Interviewer: The target is a DUF2507 domain-containing protein from Bacillus thermotolerans: MIVTNQLEHQTKEEKSLMVPIFGYELIRDTLLTDILGKETSFILYWAGKSLARKFPCSTDEDLCSFFEEAGWGALRLLKEDKREKVFELTGPLIKRRLSIKENSAFTLESGFLAEQLTTQSHKEAEAVVETAKRAEDTVTITVKWT

The starting design is an 82-residue minibinder: NLIEQVRALIAELKKQREAVRAGKPVDTEKLKSHVAGAQDKPMKQLQILVLALDMMDHRDQDKGLTYTIGRAEEGLAEAEAQ

Where do they meet?

Designer: The binder's third and fourth helices and their connecting loop cover a mostly helical site. Target Leu36, Phe42, Ile43, Trp46 and Ala47 offer a nonpolar surface, bordered by charged residues including Lys38, Glu39, Lys49, Arg53, Glu115 and Glu126. All structures and binding outcomes here are computed, not measured.

Interviewer: Take glutamine 45 to arginine, in binder helix 3. The glutamine only grazes target Leu36 through Glu39. Does the design gain or lose affinity?

Designer: Neither; predicted affinity is about unchanged, so the starting design remains the baseline. Arg45 forms a salt bridge with target Glu39 but also lies against Lys38, whose like charge may cancel the benefit.

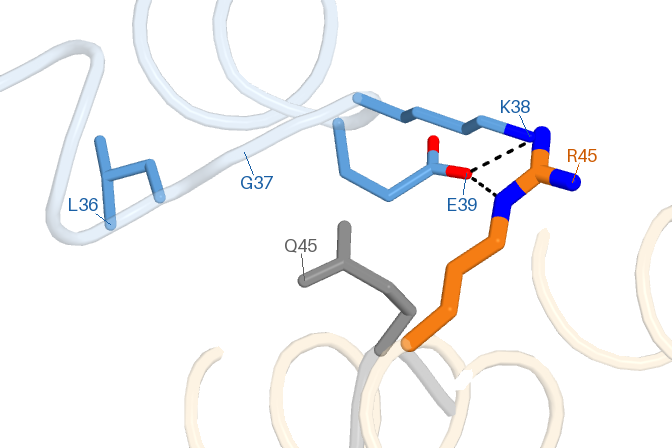
Glutamine 45 to arginine, with the old side chain gray, the new one orange and target Leu36 through Glu39 blue. Throughout, dashed lines are the polar contacts of just the one model drawn; the text counts only contacts that most of the models share.

Interviewer: Binder Met56, in the loop, rests on target Trp46. What happens to binding with methionine 56 to phenylalanine?

Designer: It is predicted to rise, making this the baseline. Phe56 touches target Phe42 as well as Trp46, so its ring probably fits that aromatic surface more fully.

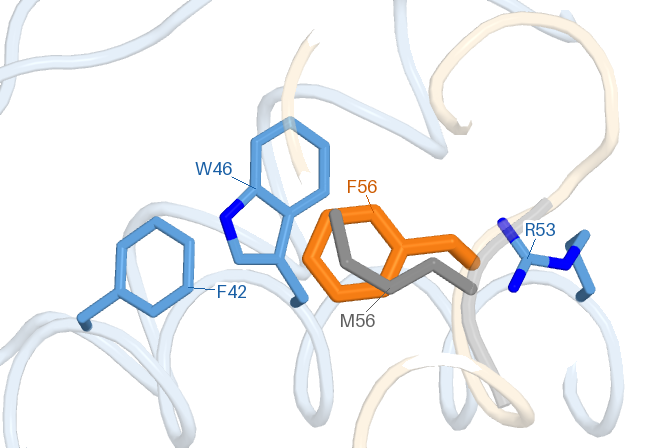
Methionine 56 to phenylalanine, with target Phe42, Trp46 and Arg53.

Interviewer: Next in the loop, Asp57 lies against target Arg53. Should I prioritize aspartate 57 to glycine?

Designer: There is no particular reason to; predicted binding is similar, and the baseline stays. Glycine hardly reaches Arg53, suggesting that the aspartate's contact contributes little overall.

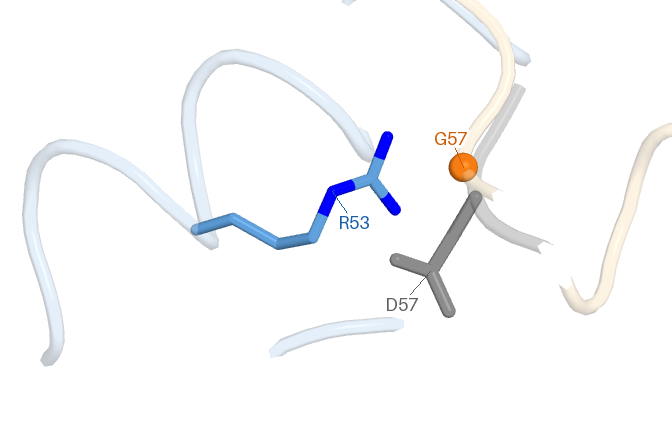
Aspartate 57 to glycine, with target Arg53.

Interviewer: At that same spot by target Arg53, does aspartate 57 to serine give a stronger binder than the baseline?

Designer: Yes, stronger in the prediction, and it carries forward. Serine also just brushes Arg53, while binder Arg59 moves away from that like charge and against target Glu124. That shift may help, but losing the aspartate cannot be the whole explanation, given glycine's result.

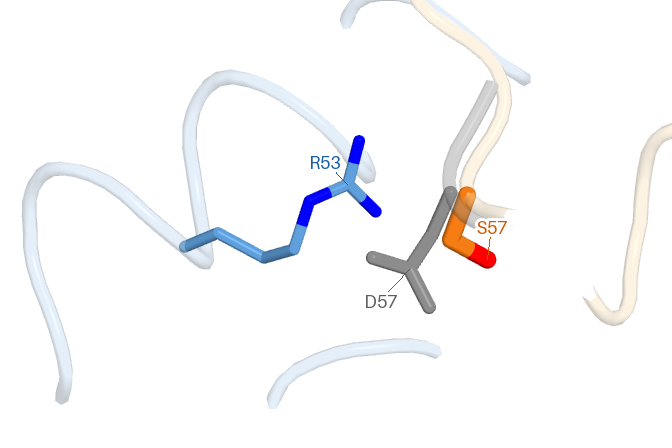
Aspartate 57 to serine, with target Arg53.

Interviewer: Binder Met55, in helix 3, touches target Ala47 and Ser50, with a backbone hydrogen bond to Arg53. Methionine 55 to lysine would impair recognition. True?

Designer: True, predicted recognition suffers. Lys55 trades those contacts for packing and a backbone hydrogen bond with target Trp46. A charged tip probably suits the surface around Ala47 poorly.

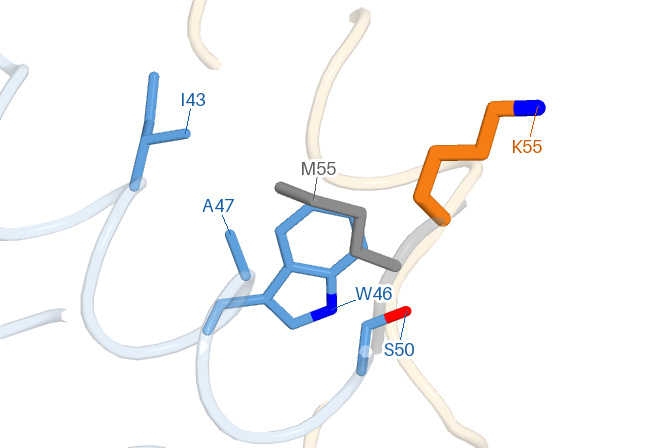
Methionine 55 to lysine, with target Trp46, Ala47 and Ser50.

Interviewer: Starting from those same methionine contacts, does methionine 55 to isoleucine gain or lose affinity?

Designer: Neither, as modelled, so methionine stays. Isoleucine keeps target Ala47 and the bond to Arg53, and touches Trp46 instead of Ser50. Another sizeable nonpolar residue apparently serves about as well.

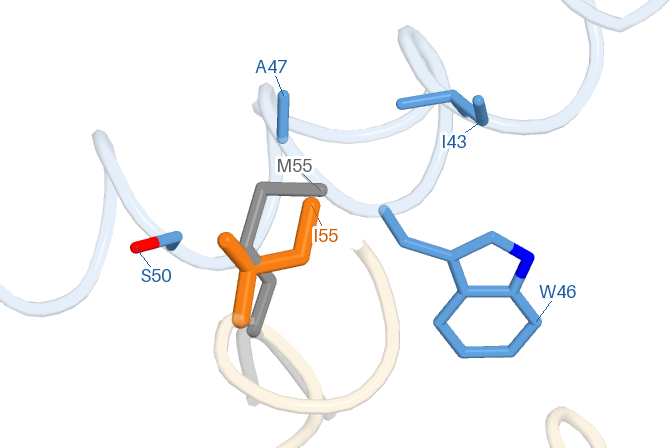
Methionine 55 to isoleucine, with target Trp46, Ala47 and Ser50.

Interviewer: Now combine alanine 52 to proline, phenylalanine 56 to tryptophan and serine 57 to arginine. Ala52, in helix 3, meets target Ile43; the loop residues meet Phe42 and Trp46 and skim Arg53. What happens to binding?

Designer: It is predicted to fall sharply. Pro52 scarcely reaches Ile43 and may distort the helix. Trp56 keeps the aromatic contacts. Arg57 takes target Glu115 from binder Arg59 but approaches the target's positive Lys49 and Arg53, and binder Met55 loses contacts. No single mutation can be blamed.

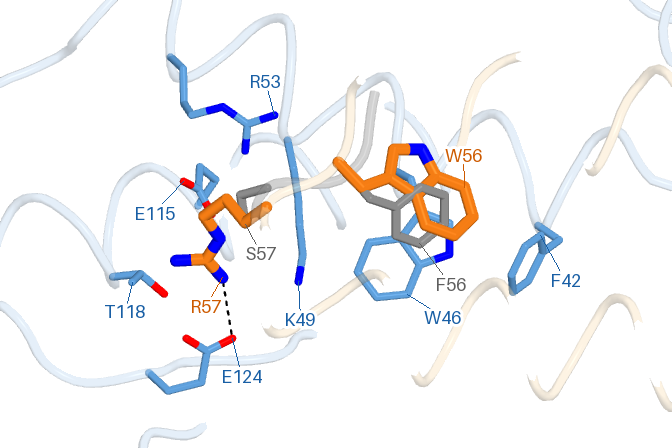
Phenylalanine 56 to tryptophan and serine 57 to arginine, with target Phe42, Trp46, Lys49, Arg53 and Glu115.

Interviewer: In helix 3, binder Ile48 touches target Leu36. In helix 4, Tyr67 rests on target Phe42 and hydrogen-bonds to Glu39, which also pairs with binder Arg71. Should I prioritize combining isoleucine 48 to aspartate, tyrosine 67 to phenylalanine and arginine 71 to aspartate?

Designer: No, predicted binding drops steeply. Asp48 largely loses Leu36, Phe67 keeps its packing without the hydrogen bond, and Asp71 pairs with target Lys38 but sits near negative Glu39. Any of these could contribute.

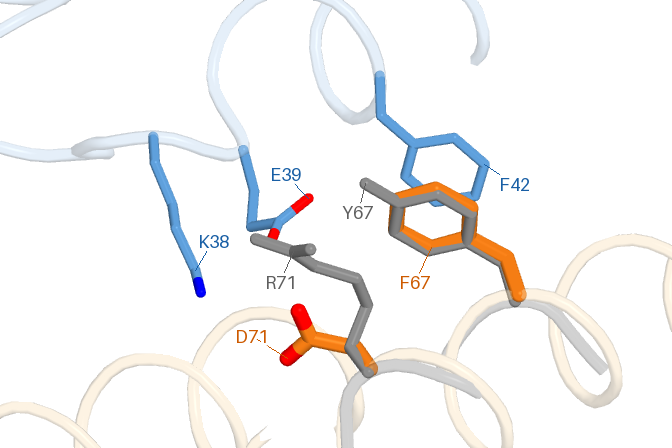
Tyrosine 67 to phenylalanine and arginine 71 to aspartate, with target Lys38, Glu39 and Phe42.

Interviewer: Binder Leu49, in helix 3, nestles against target Glu39, Phe42 and Ile43. Is the leucine 49 to serine design stronger than the baseline?

Designer: No, it is predicted to be far weaker. Serine only grazes Glu39 and seems too small and polar to cover this patch.

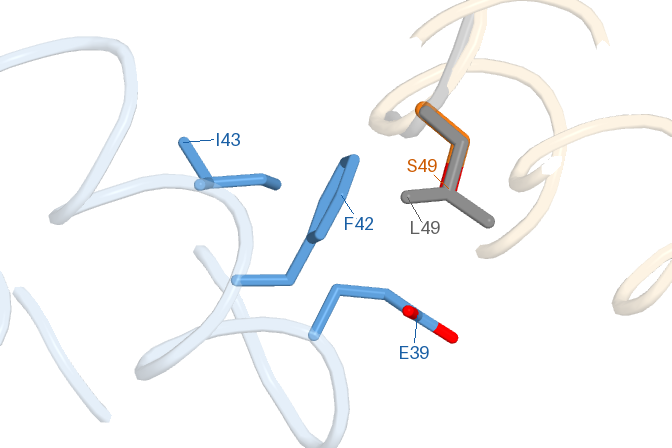
Leucine 49 to serine, with target Glu39, Phe42 and Ile43.

Interviewer: In that same patch, leucine 49 to phenylalanine would impair recognition. True?

Designer: True, and severely, by the prediction. The ring touches target Glu39 and Ile43 but misses Phe42, and binder Ala52 loses Ile43. With serine's result, this suggests that leucine's shape matters alongside its nonpolar character.

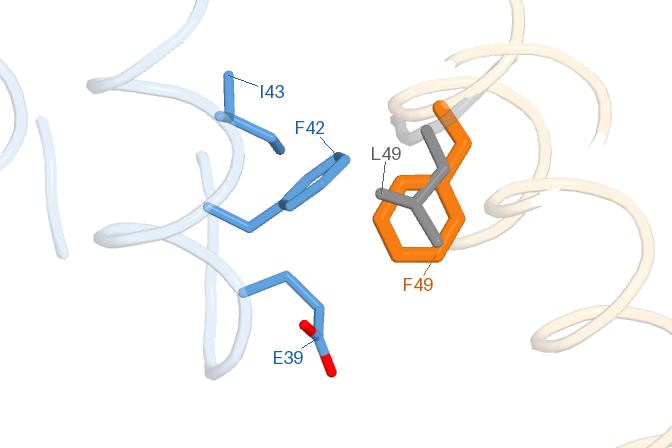
Leucine 49 to phenylalanine, with target Glu39, Phe42 and Ile43.

Interviewer: Binder Ala52 sits against target Ile43. Does alanine 52 to serine gain or lose affinity?

Designer: It gains predicted affinity and becomes the baseline. Serine still sits against Ile43, while binder Arg59 slips off target Glu124. These contacts don't explain the gain.

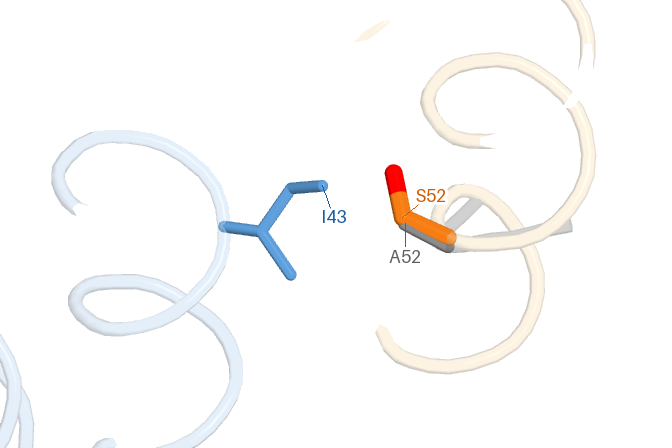
Alanine 52 to serine, with target Ile43.

Interviewer: Binder Asp60, in helix 4, touches target Trp46 and pairs with Lys49, near Glu115, Glu124 and Glu126. What happens with aspartate 60 to glutamate?

Designer: Binding is expected to go down. Glu60 keeps Trp46 and Lys49, stays near Glu115 and adds a salt bridge to target Arg53. The contacts leave the loss unexplained, though a longer side chain may cost more to hold still.

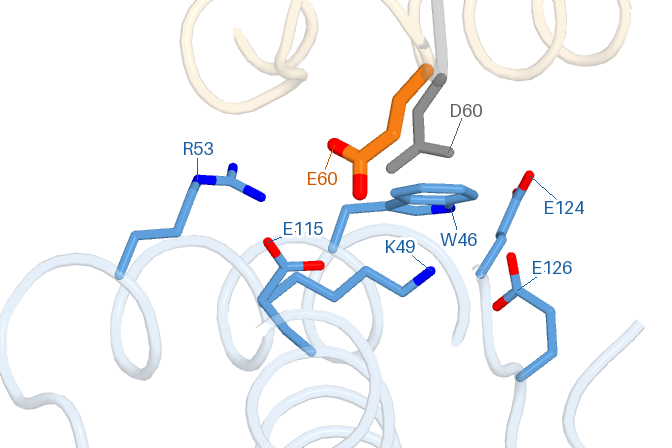
Aspartate 60 to glutamate, with target Trp46, Lys49, Arg53 and Glu115.

Interviewer: A turn along, binder Lys63 lies on target Trp46 and forms salt bridges with Glu124 and Glu126. Should I prioritize lysine 63 to histidine?

Designer: No, computed binding falls. Histidine keeps Trp46 but loses the salt bridges, probably because it is shorter and mostly uncharged.

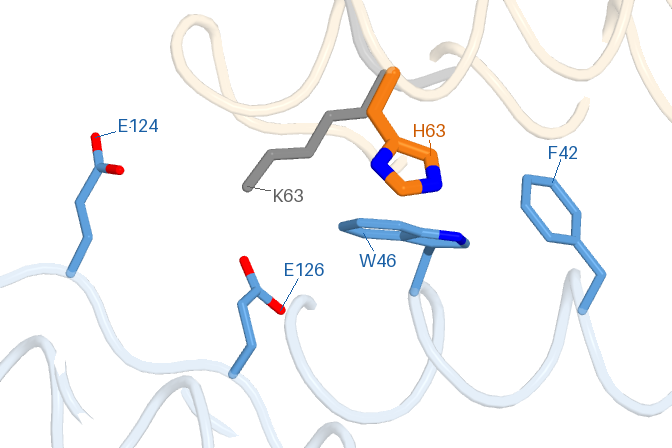
Lysine 63 to histidine, with target Trp46, Glu124 and Glu126.

Interviewer: Consider leucine 49 to arginine, serine 57 to tryptophan and arginine 71 to tyrosine together. The originals respectively cover the target's Phe42 patch, brush Arg53 and pair with Glu39. Is this stronger than the baseline?

Designer: No, far weaker in the prediction. Its placement on the target is too uncertain to describe contacts. Losing Leu49 is a plausible cause, given the earlier substitutions there, but it isn't isolated.

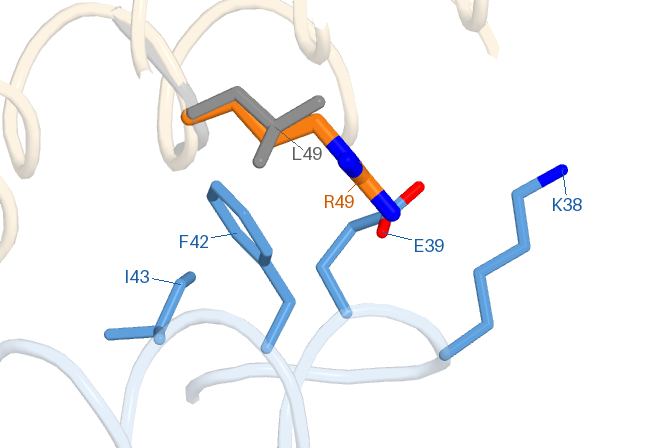
Leucine 49 to arginine, overlaid on the baseline's pose, with target Lys38, Glu39, Phe42 and Ile43.

Interviewer: Binder Met55 now touches target Ala47 and retains its backbone bond to Arg53. Methionine 55 to alanine would impair recognition. True?

Designer: True, the predicted loss is large. The backbone bond survives but the Ala47 contact disappears, suggesting that nonpolar reach matters here.

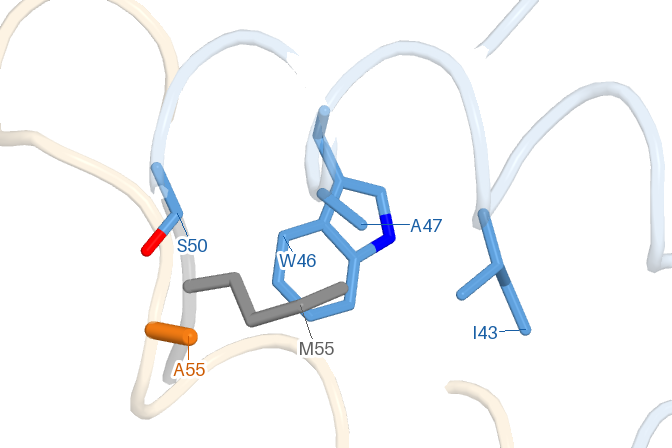
Methionine 55 to alanine, with target Trp46, Ala47 and Ser50.

Interviewer: Take valine 6 to leucine, glutamine 45 to arginine and methionine 55 to leucine together. Val6, in helix 1, has no lasting target contact, Gln45 now touches target Lys38, and Met55 sits as before. Is affinity gained or lost?

Designer: Predicted affinity is gained, and all three carry forward. Leu6 still lacks a steady target partner. Arg45 lies against target Lys38 and pairs with Glu39, while binder Arg71 leaves both. Leu55 keeps target Ala47 and the Arg53 bond and adds Trp46. That packing may help, but isoleucine made similar contacts without a gain, and Arg45 alone was neutral earlier, so the credit is unresolved.

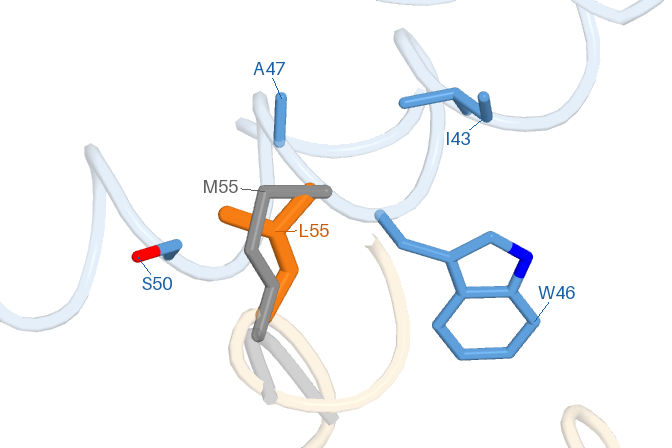
Methionine 55 to leucine, with target Trp46, Ala47 and Ser50.

Interviewer: Which design is best overall?

Designer: This last one, with a confidently modelled interface and far better predicted binding than the start. It carries Leu6, Arg45, Ser52, Leu55, Phe56 and Ser57: NLIEQLRALIAELKKQREAVRAGKPVDTEKLKSHVAGAQDKPMKRLQILVLSLDLFSHRDQDKGLTYTIGRAEEGLAEAEAQ

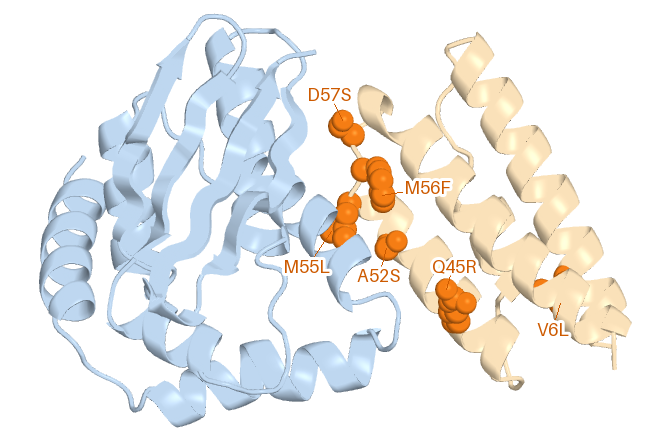
The final complex, with the target pale blue, the binder pale orange and mutated side chains as orange spheres.

Interviewer: What does this target want from a binder?

Designer: The predictions favor well-fitted nonpolar packing across target Phe42, Ile43, Trp46 and Ala47. On the binder, that means leucine at 49, phenylalanine at 56 and a sizeable nonpolar residue such as leucine at 55, with small serines at 52 and 57. Around that core, they favor binder Asp60 facing target Lys49 and binder Lys63 facing target Glu126. Binder Arg45, Ile48, Arg59 and Tyr67 complete the interface, though their individual value is unsettled.

They disfavor serine or phenylalanine at 49, lysine or alanine at 55, a longer acid at 60 and histidine at 63. An added salt bridge alone is no assurance of better predicted binding.